The target is a CARD domain-containing protein from Eleutherodactylus coqui: MISYCFLFIFTEKMQDLASATQRLSLREVSCGLSQHHSNHFLDIHLGDLTRLITMVAPVLDDLLPQKLISHEQYHNVHKEKSTEKQMRALYDCTSCLRDVDKDKVIKALRRHNPSSRIWELDSL

The starting binder is a 113-residue nanobody: DVQLVESGGGLVQPGGSLRLSCAASESIYNVYALAWYRQGPGEQRELVAVIRKFAPTKYADSVKGRFTISRDNAKNMVYLLMSNLRPEDTAVYYCNRGRRGPWGQGTQVTVSS

The site on the target combines helical residues (F41, D99, V100, D103, I106, K107, R110, W119 and E120) with loop residues (N39, H40 and L121 through L124). The nanobody's CDR1 lies near target F41, D99 and D103, its CDR2 spans the surface from D103 to E120, and its CDR3 reaches L124. Numbering is sequential along each chain, not by an antibody scheme.

All structures and binding effects here are model predictions, not experimental findings. Each trial mutates the incumbent, the best design so far, and is compared with it.

## Trial 1: P56→Y

P56→Y, in CDR2, is predicted to destabilize the complex. The proline only grazes target R110, and with tyrosine the model cannot place the binder reliably. So slight a contact explains little, but proline also restricts the backbone and may help shape the loop. P56 stays.

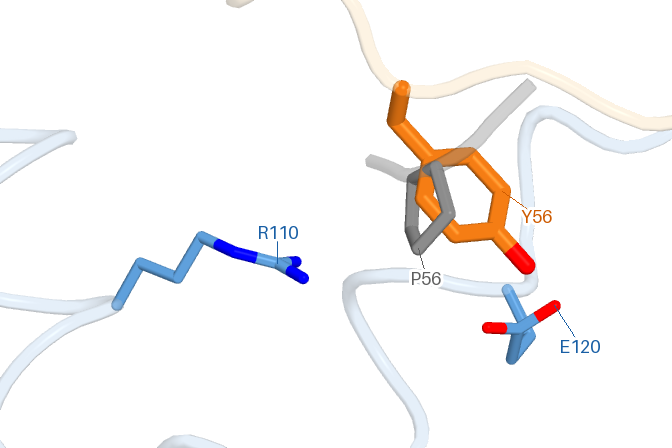
P56→Y laid onto the earlier pose near target R110 and E120, with the old side chain gray, the new one orange and target residues blue. These views use one predicted model apiece and draw its polar contacts as dashes; the text counts only contacts that most of the models share.

## Trial 2: Y29→P

In CDR1, Y29→P is expected to hurt. The tyrosine rests against target V100 and D103 and hydrogen-bonds to D103, whereas the variant has no dependable pose. Proline lacks both the reach and the hydroxyl group, which plausibly accounts for the loss. The incumbent is unchanged.

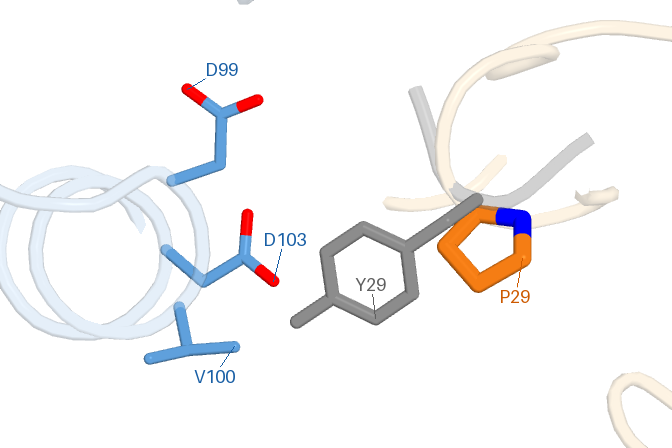
Y29→P laid onto the earlier pose beside target D99, V100 and D103.

## Trial 3: N30→D

With N30→D in CDR1, the nanobody is less likely to bind, by the model. The asparagine lies against target D99 and hydrogen-bonds to it, but the variant's placement is uncertain. Aspartate keeps the shape while replacing a hydrogen-bond donor with a negative charge, probably a poor partner for another acid. N30 is retained.

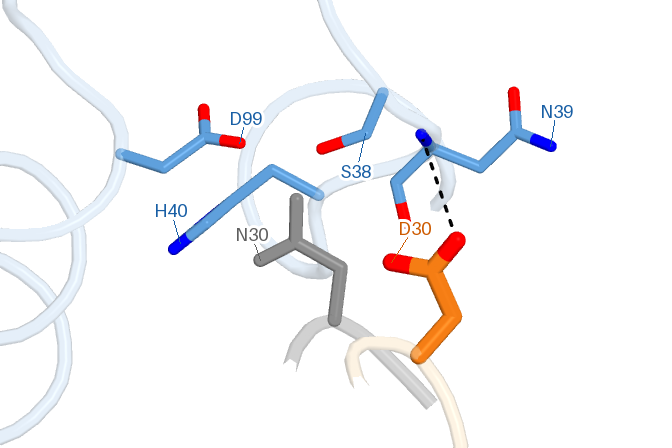
N30→D with target S38, N39, H40 and D99.

## Trial 4: F54→V

The CDR2 mutation F54→V is predicted to destabilize the complex. The phenylalanine nestles among target F41, D103, I106 and W119, while its backbone hydrogen-bonds to R110. With valine, no clear binding mode emerges. A short, branched side chain probably cannot span this largely hydrophobic patch, and the mutation is dropped.

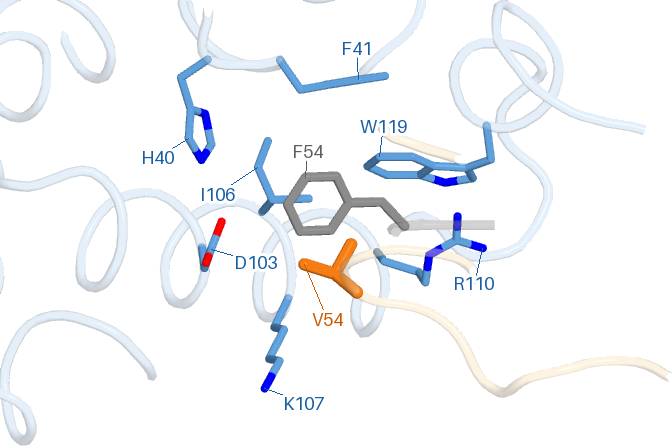
F54→V amid target F41, D103, I106, R110 and W119.

## Trial 5: Y32→N

Y32→N, in CDR1, is predicted to stabilize the complex. The tyrosine leans on target F41. Asparagine keeps that contact and also meets target D122, forming a hydrogen bond with it. Elsewhere, binder N30 gains contact with target N39, while binder Y29 leaves target V100 and binder A35 leaves target L124.

A compact amide seems to suit this spot, where an aromatic residue borders a polar loop. The variant becomes the incumbent.

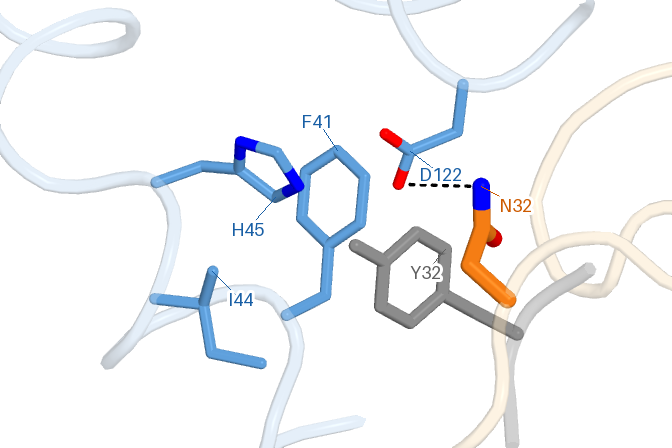
Y32→N with target F41, I44, H45 and D122.

## Trial 6: N30→F

N30→F is expected to hurt greatly. In the incumbent, the asparagine touches target N39 and hydrogen-bonds to D99; with phenylalanine, the model finds no trustworthy arrangement. The ring cannot supply that hydrogen bond and may be too bulky for these polar surroundings. N30 stays.

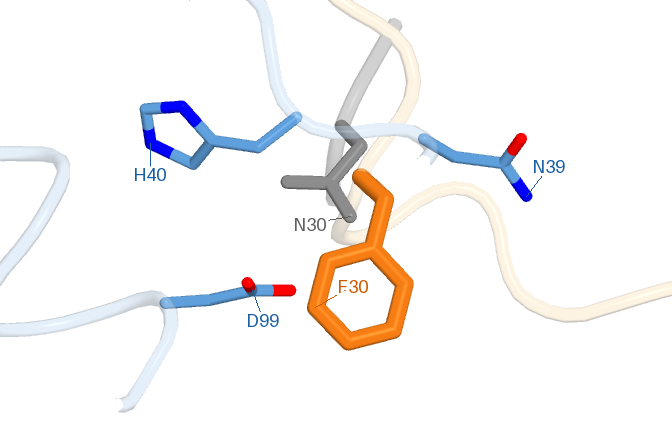
N30→F beside target N39, H40 and D99.

## Trial 7: F54→M

F54→M makes binding much less likely, by the model. The phenylalanine's contacts with target F41, D103, I106 and W119 give way to an unresolved pose. Methionine is hydrophobic and longer than valine, so the patch appears to need more than a greasy chain, perhaps the broad, rigid face of a ring. The incumbent stands.

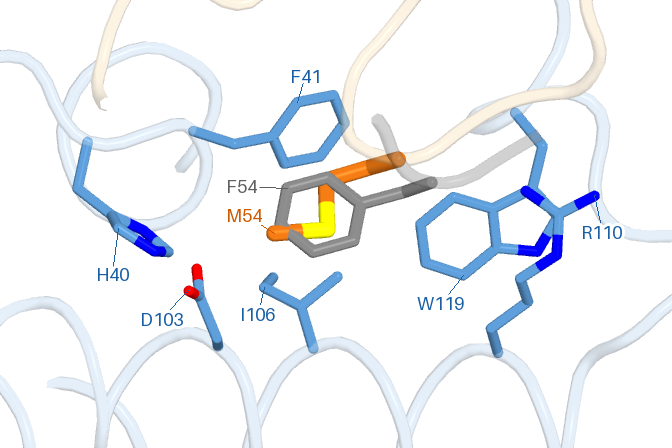
F54→M amid target F41, D103, I106, R110 and W119.

## Trial 8: P56→V

P56→V is predicted to destabilize the complex. Valine brushes target R110 just as proline does. Binder A35 regains target L124, but binder R52 loses its salt bridge to target E120. A change felt a few residues away fits the idea that proline sets the shape of CDR2, and P56 is kept.

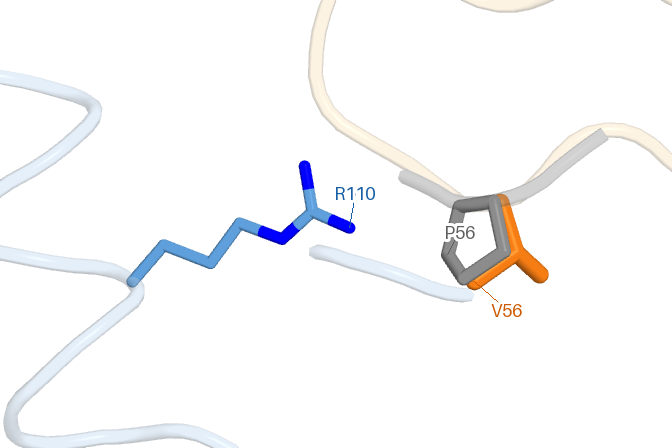
P56→V near target R110.

## Trial 9: F54→M and P56→N

Together, F54→M and P56→N are expected to hurt severely. They remove the ring that sits among target F41, I106 and W119 and the proline near R110, and the binder's position becomes uncertain. F54→M alone already carries a large predicted penalty, so asparagine offers no evident rescue, and its own effect cannot be separated. Neither is carried forward.

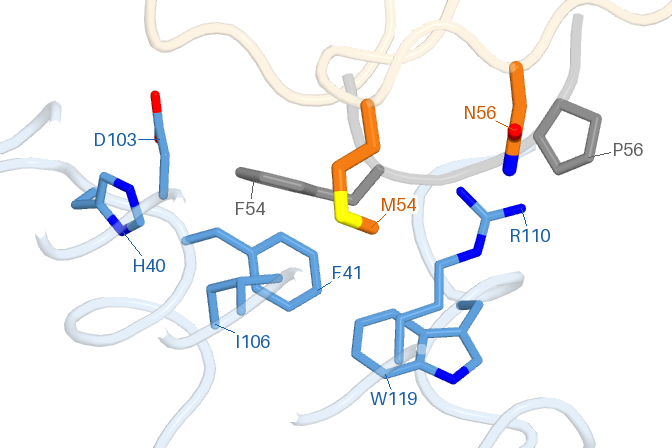
F54→M and P56→N laid onto the earlier pose near target F41, D103, I106, R110 and W119.

## Trial 10: G98→R

With G98→R in CDR3, the nanobody is more likely to bind, by the model. Glycine and arginine both merely skim target L124, so direct contact does not explain the gain. Elsewhere, binder Y29 meets target D99, binder A33 meets target S123, and binder N32 hydrogen-bonds to the backbone of target D122. Binder L47 loses target L124, and binder K58 loses its salt bridge to target E120.

Replacing a flexible glycine may steady the loop, or the positive charge may complement this acidic site. The variant is the new incumbent.

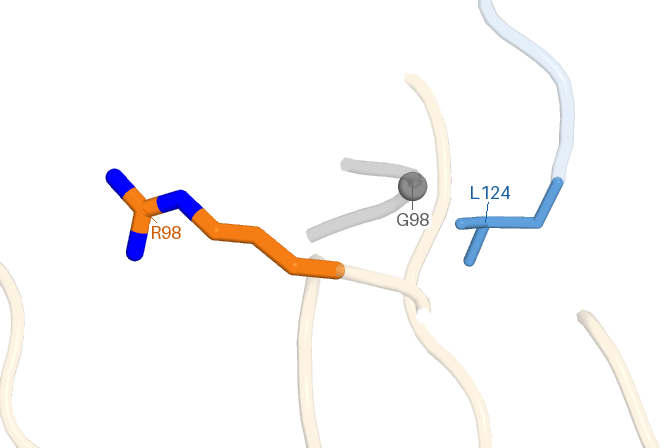
G98→R near target L124.

## Trial 11: Y29→Q

Y29→Q is predicted to destabilize the complex substantially. The tyrosine now lies along target D99 and D103 and hydrogen-bonds to D103, whereas glutamine makes no lasting contact. Binder R52 gains a bond to the backbone of target W119, and binder F54 reaches target H40. However, R52 loses its salt bridge, binder N30 leaves target N39, and binder N32 loses its bond to the D122 backbone.

Hydrogen-bonding ability alone seems insufficient without the ring to position it. Y29 stays.

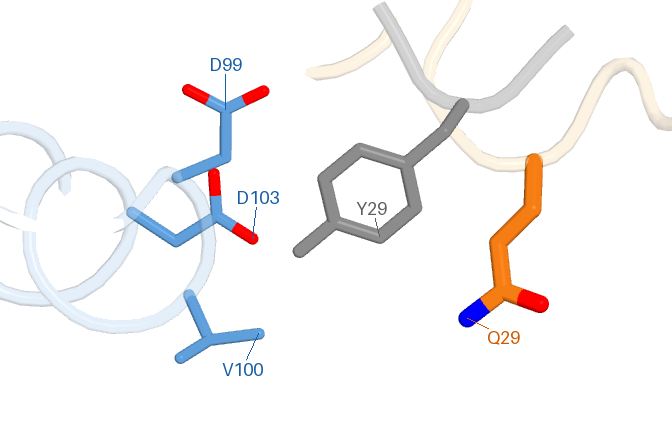
Y29→Q beside target D99, V100 and D103.

## Trial 12: N30→Y

A large predicted loss of stability follows N30→Y. The asparagine fits against target N39 and H40 while bonding to D99, but the tyrosine variant cannot be placed with confidence. Unlike phenylalanine, tyrosine can donate a hydrogen bond, though probably from too far out on too large a side chain. The mutation is set aside.

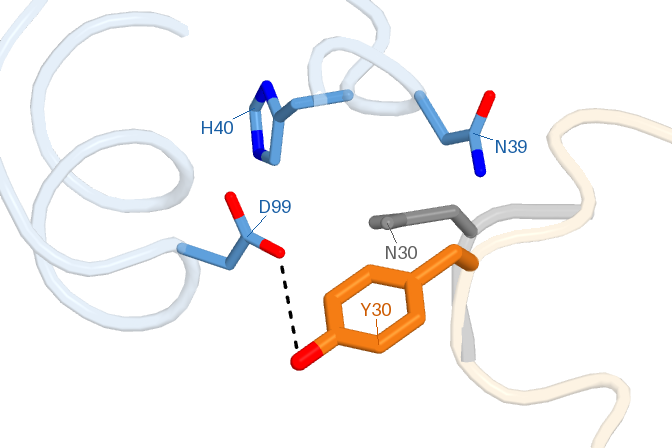
N30→Y beside target N39, H40 and D99.

## Trial 13: N30→D

On the present incumbent, N30→D is expected to hurt badly. In place of the amide's hydrogen bond, the model shows a negative charge close to target D99, supporting the repulsion inferred in trial 3. Binder Y29 stops resting on target D99 and D103, and binder N32 loses its bond to the D122 backbone.

New contacts from binder A35 to target L124 and from binder R52 to target W119 and D122 do not compensate. N30 remains.

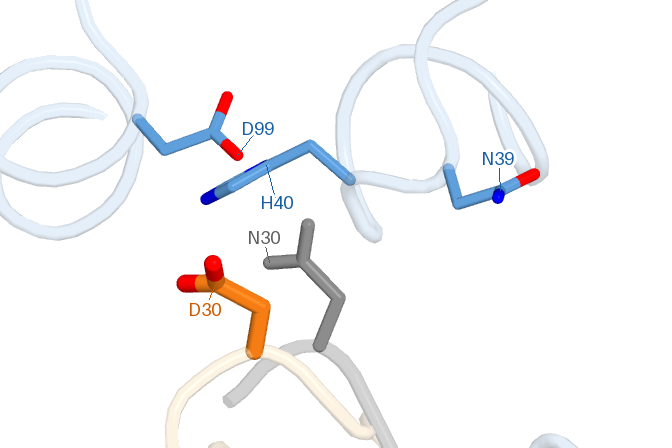
N30→D with target N39, H40 and D99.

## Trial 14: Y29→N

By the model, Y29→N leaves the nanobody far less likely to bind. Asparagine holds none of the tyrosine's contacts with target D99 and D103. Binder N32 and R52 also lose hydrogen bonds to target D122 and S123, and binder F54 parts from target W119. As with glutamine, the spread of losses suggests that the tyrosine helps seat the whole binder. It is retained.

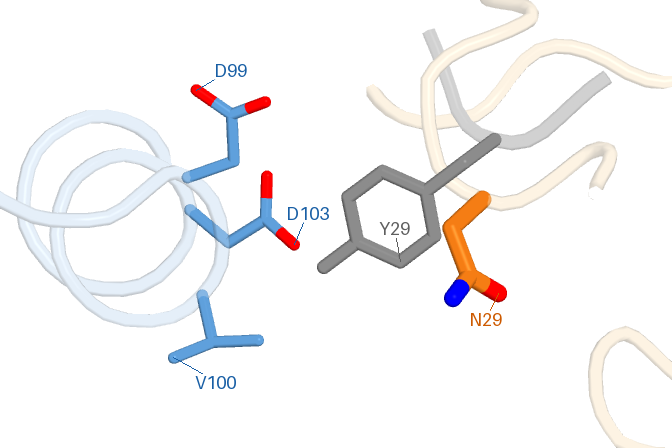
Y29→N beside target D99, V100 and D103.

## Trial 15: N32→V and A55→E

The pair N32→V, in CDR1, and A55→E, in CDR2, is predicted to destabilize the complex strongly. The asparagine touches target F41 and bonds to the D122 backbone, while the alanine lightly contacts target R110 and W119. The double variant has no reliable pose.

Valine cannot make the amide's bond, and glutamate may crowd its site despite the nearby positive charge. The blame cannot be divided between them, and both are dropped.

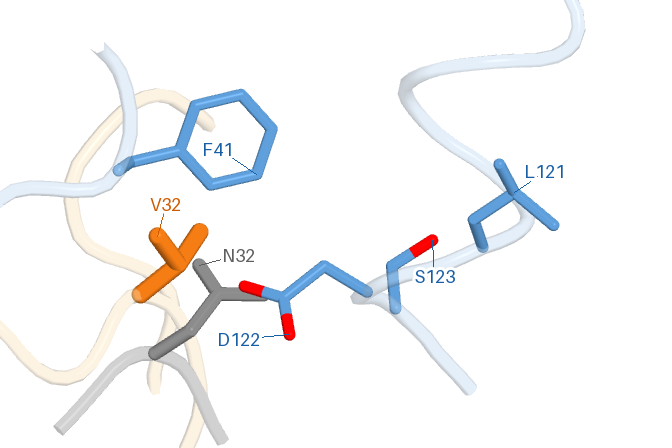
N32→V with target F41, L121, D122 and S123.

## Trial 16: A33→L

A33→L, in CDR1, is expected to hurt. The alanine sits against target S123 and L124, whereas leucine contacts D122 and L124. Binder F54 gains target H40 and binder K58 recovers its salt bridge to target E120. Against that, binder N32 and R52 lose hydrogen bonds to target D122 and S123, and binder Y29 no longer rests on target D103.

The larger side chain probably nudges the target loop away from its partners. A33 stays.

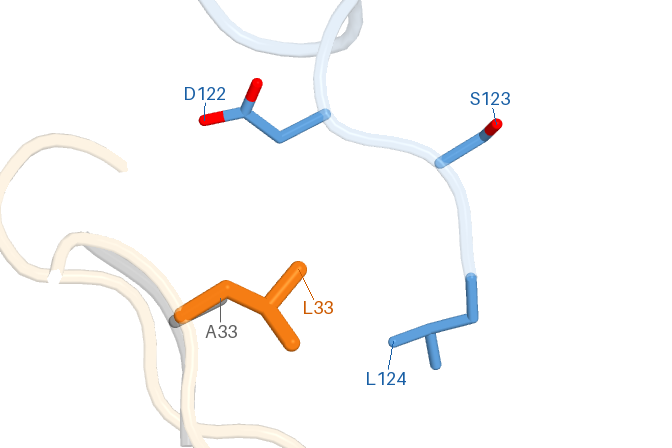
A33→L against target D122, S123 and L124.

## Trial 17: A55→V

The model makes binding much less likely with A55→V. Valine presses on target W119, which alanine only brushes, and binder A35 picks up target L124. Yet binder R52 loses both its salt bridge to target E120 and its hydrogen bond to S123, and binder N32 loses the D122 backbone.

Extra bulk here appears to buy local contact at the expense of the polar network. The incumbent is unchanged.

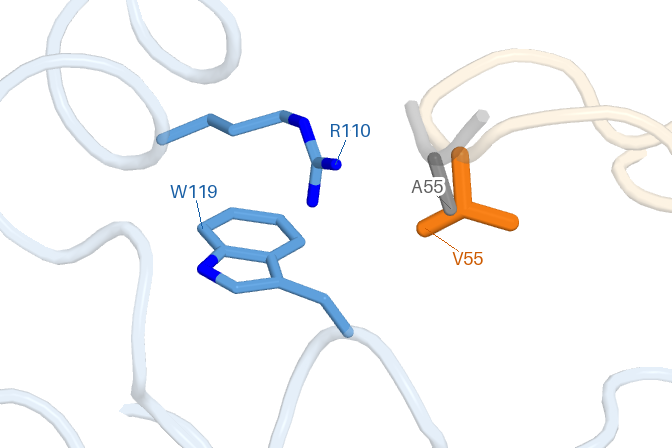
A55→V near target R110 and W119.

## Trial 18: F54→W and R97→H

Combining F54→W in CDR2 with R97→H in CDR3 is predicted to stabilize the complex. Tryptophan keeps the phenylalanine's contacts with target F41, D103 and I106, trades W119 for K107, and hydrogen-bonds through its backbone to R110. At binder position 97, histidine only grazes target L124, as arginine does.

A broader ring plausibly suits the patch, but neither mutation is tested alone, so the gain belongs to the pair. Both are carried forward.

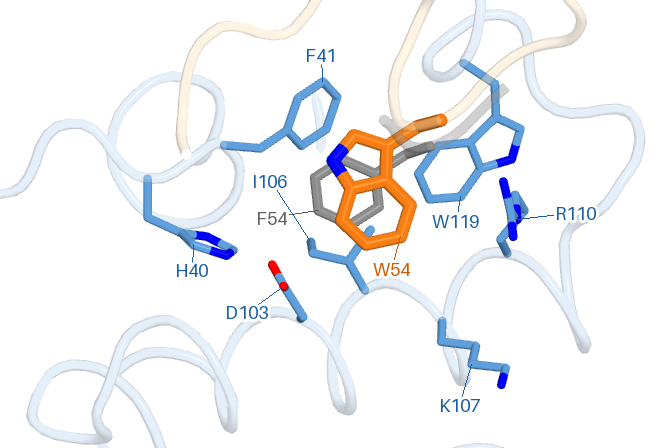
F54→W amid target F41, D103, I106, K107, R110 and W119.

## The final design

The best design carries Y32→N, F54→W, R97→H and G98→R. Its modelled interface is confident, and it is predicted to be far more likely to bind than the starting nanobody.

Its sequence is: DVQLVESGGGLVQPGGSLRLSCAASESIYNVNALAWYRQGPGEQRELVAVIRKWAPTKYADSVKGRFTISRDNAKNMVYLLMSNLRPEDTAVYYCNHRRRGPWGQGTQVTVSS

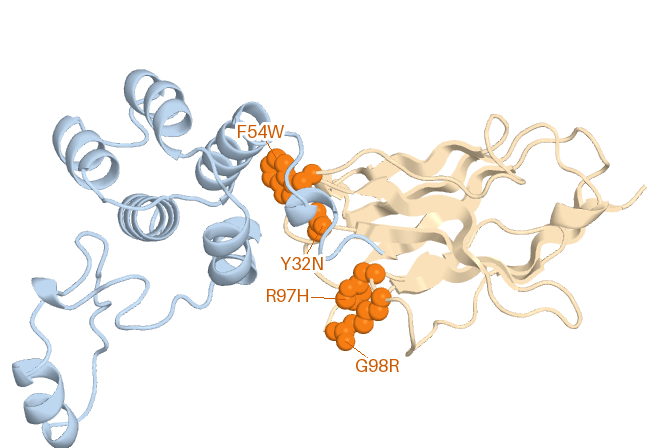
The whole final complex, with the target pale blue, the binder pale orange and side chains that differ from the start as orange spheres.

## What this target wants

The predictions favor a large aromatic side chain at binder position 54, against target F41, D103 and I106. Phenylalanine serves, as does tryptophan alongside H97, while valine and methionine fare poorly. At the acidic patch of target D99 and D103, they favor tyrosine at binder position 29 and a small, neutral hydrogen-bond donor, asparagine, at 30. Binder K53 adds a salt bridge to D103.

Along the target's terminal stretch, the preferred design relies largely on polar contacts. Binder N32 bonds to the backbone of target L121 and D122, and binder R52 pairs with target E120 and S123. Binder K58 and R99 bond to the backbone of target L124, a residue also cradled by binder A33 and V50. Arginine is preferred to glycine at binder position 98, apparently for indirect reasons.

The predictions argue against an acid or an aromatic ring at binder position 30, against proline or an amide at 29, against added bulk at 33 or 55, and against replacing P56. A new contact is generally expected to be a poor bargain when it costs the bonds that binder N32 and R52 make with the target.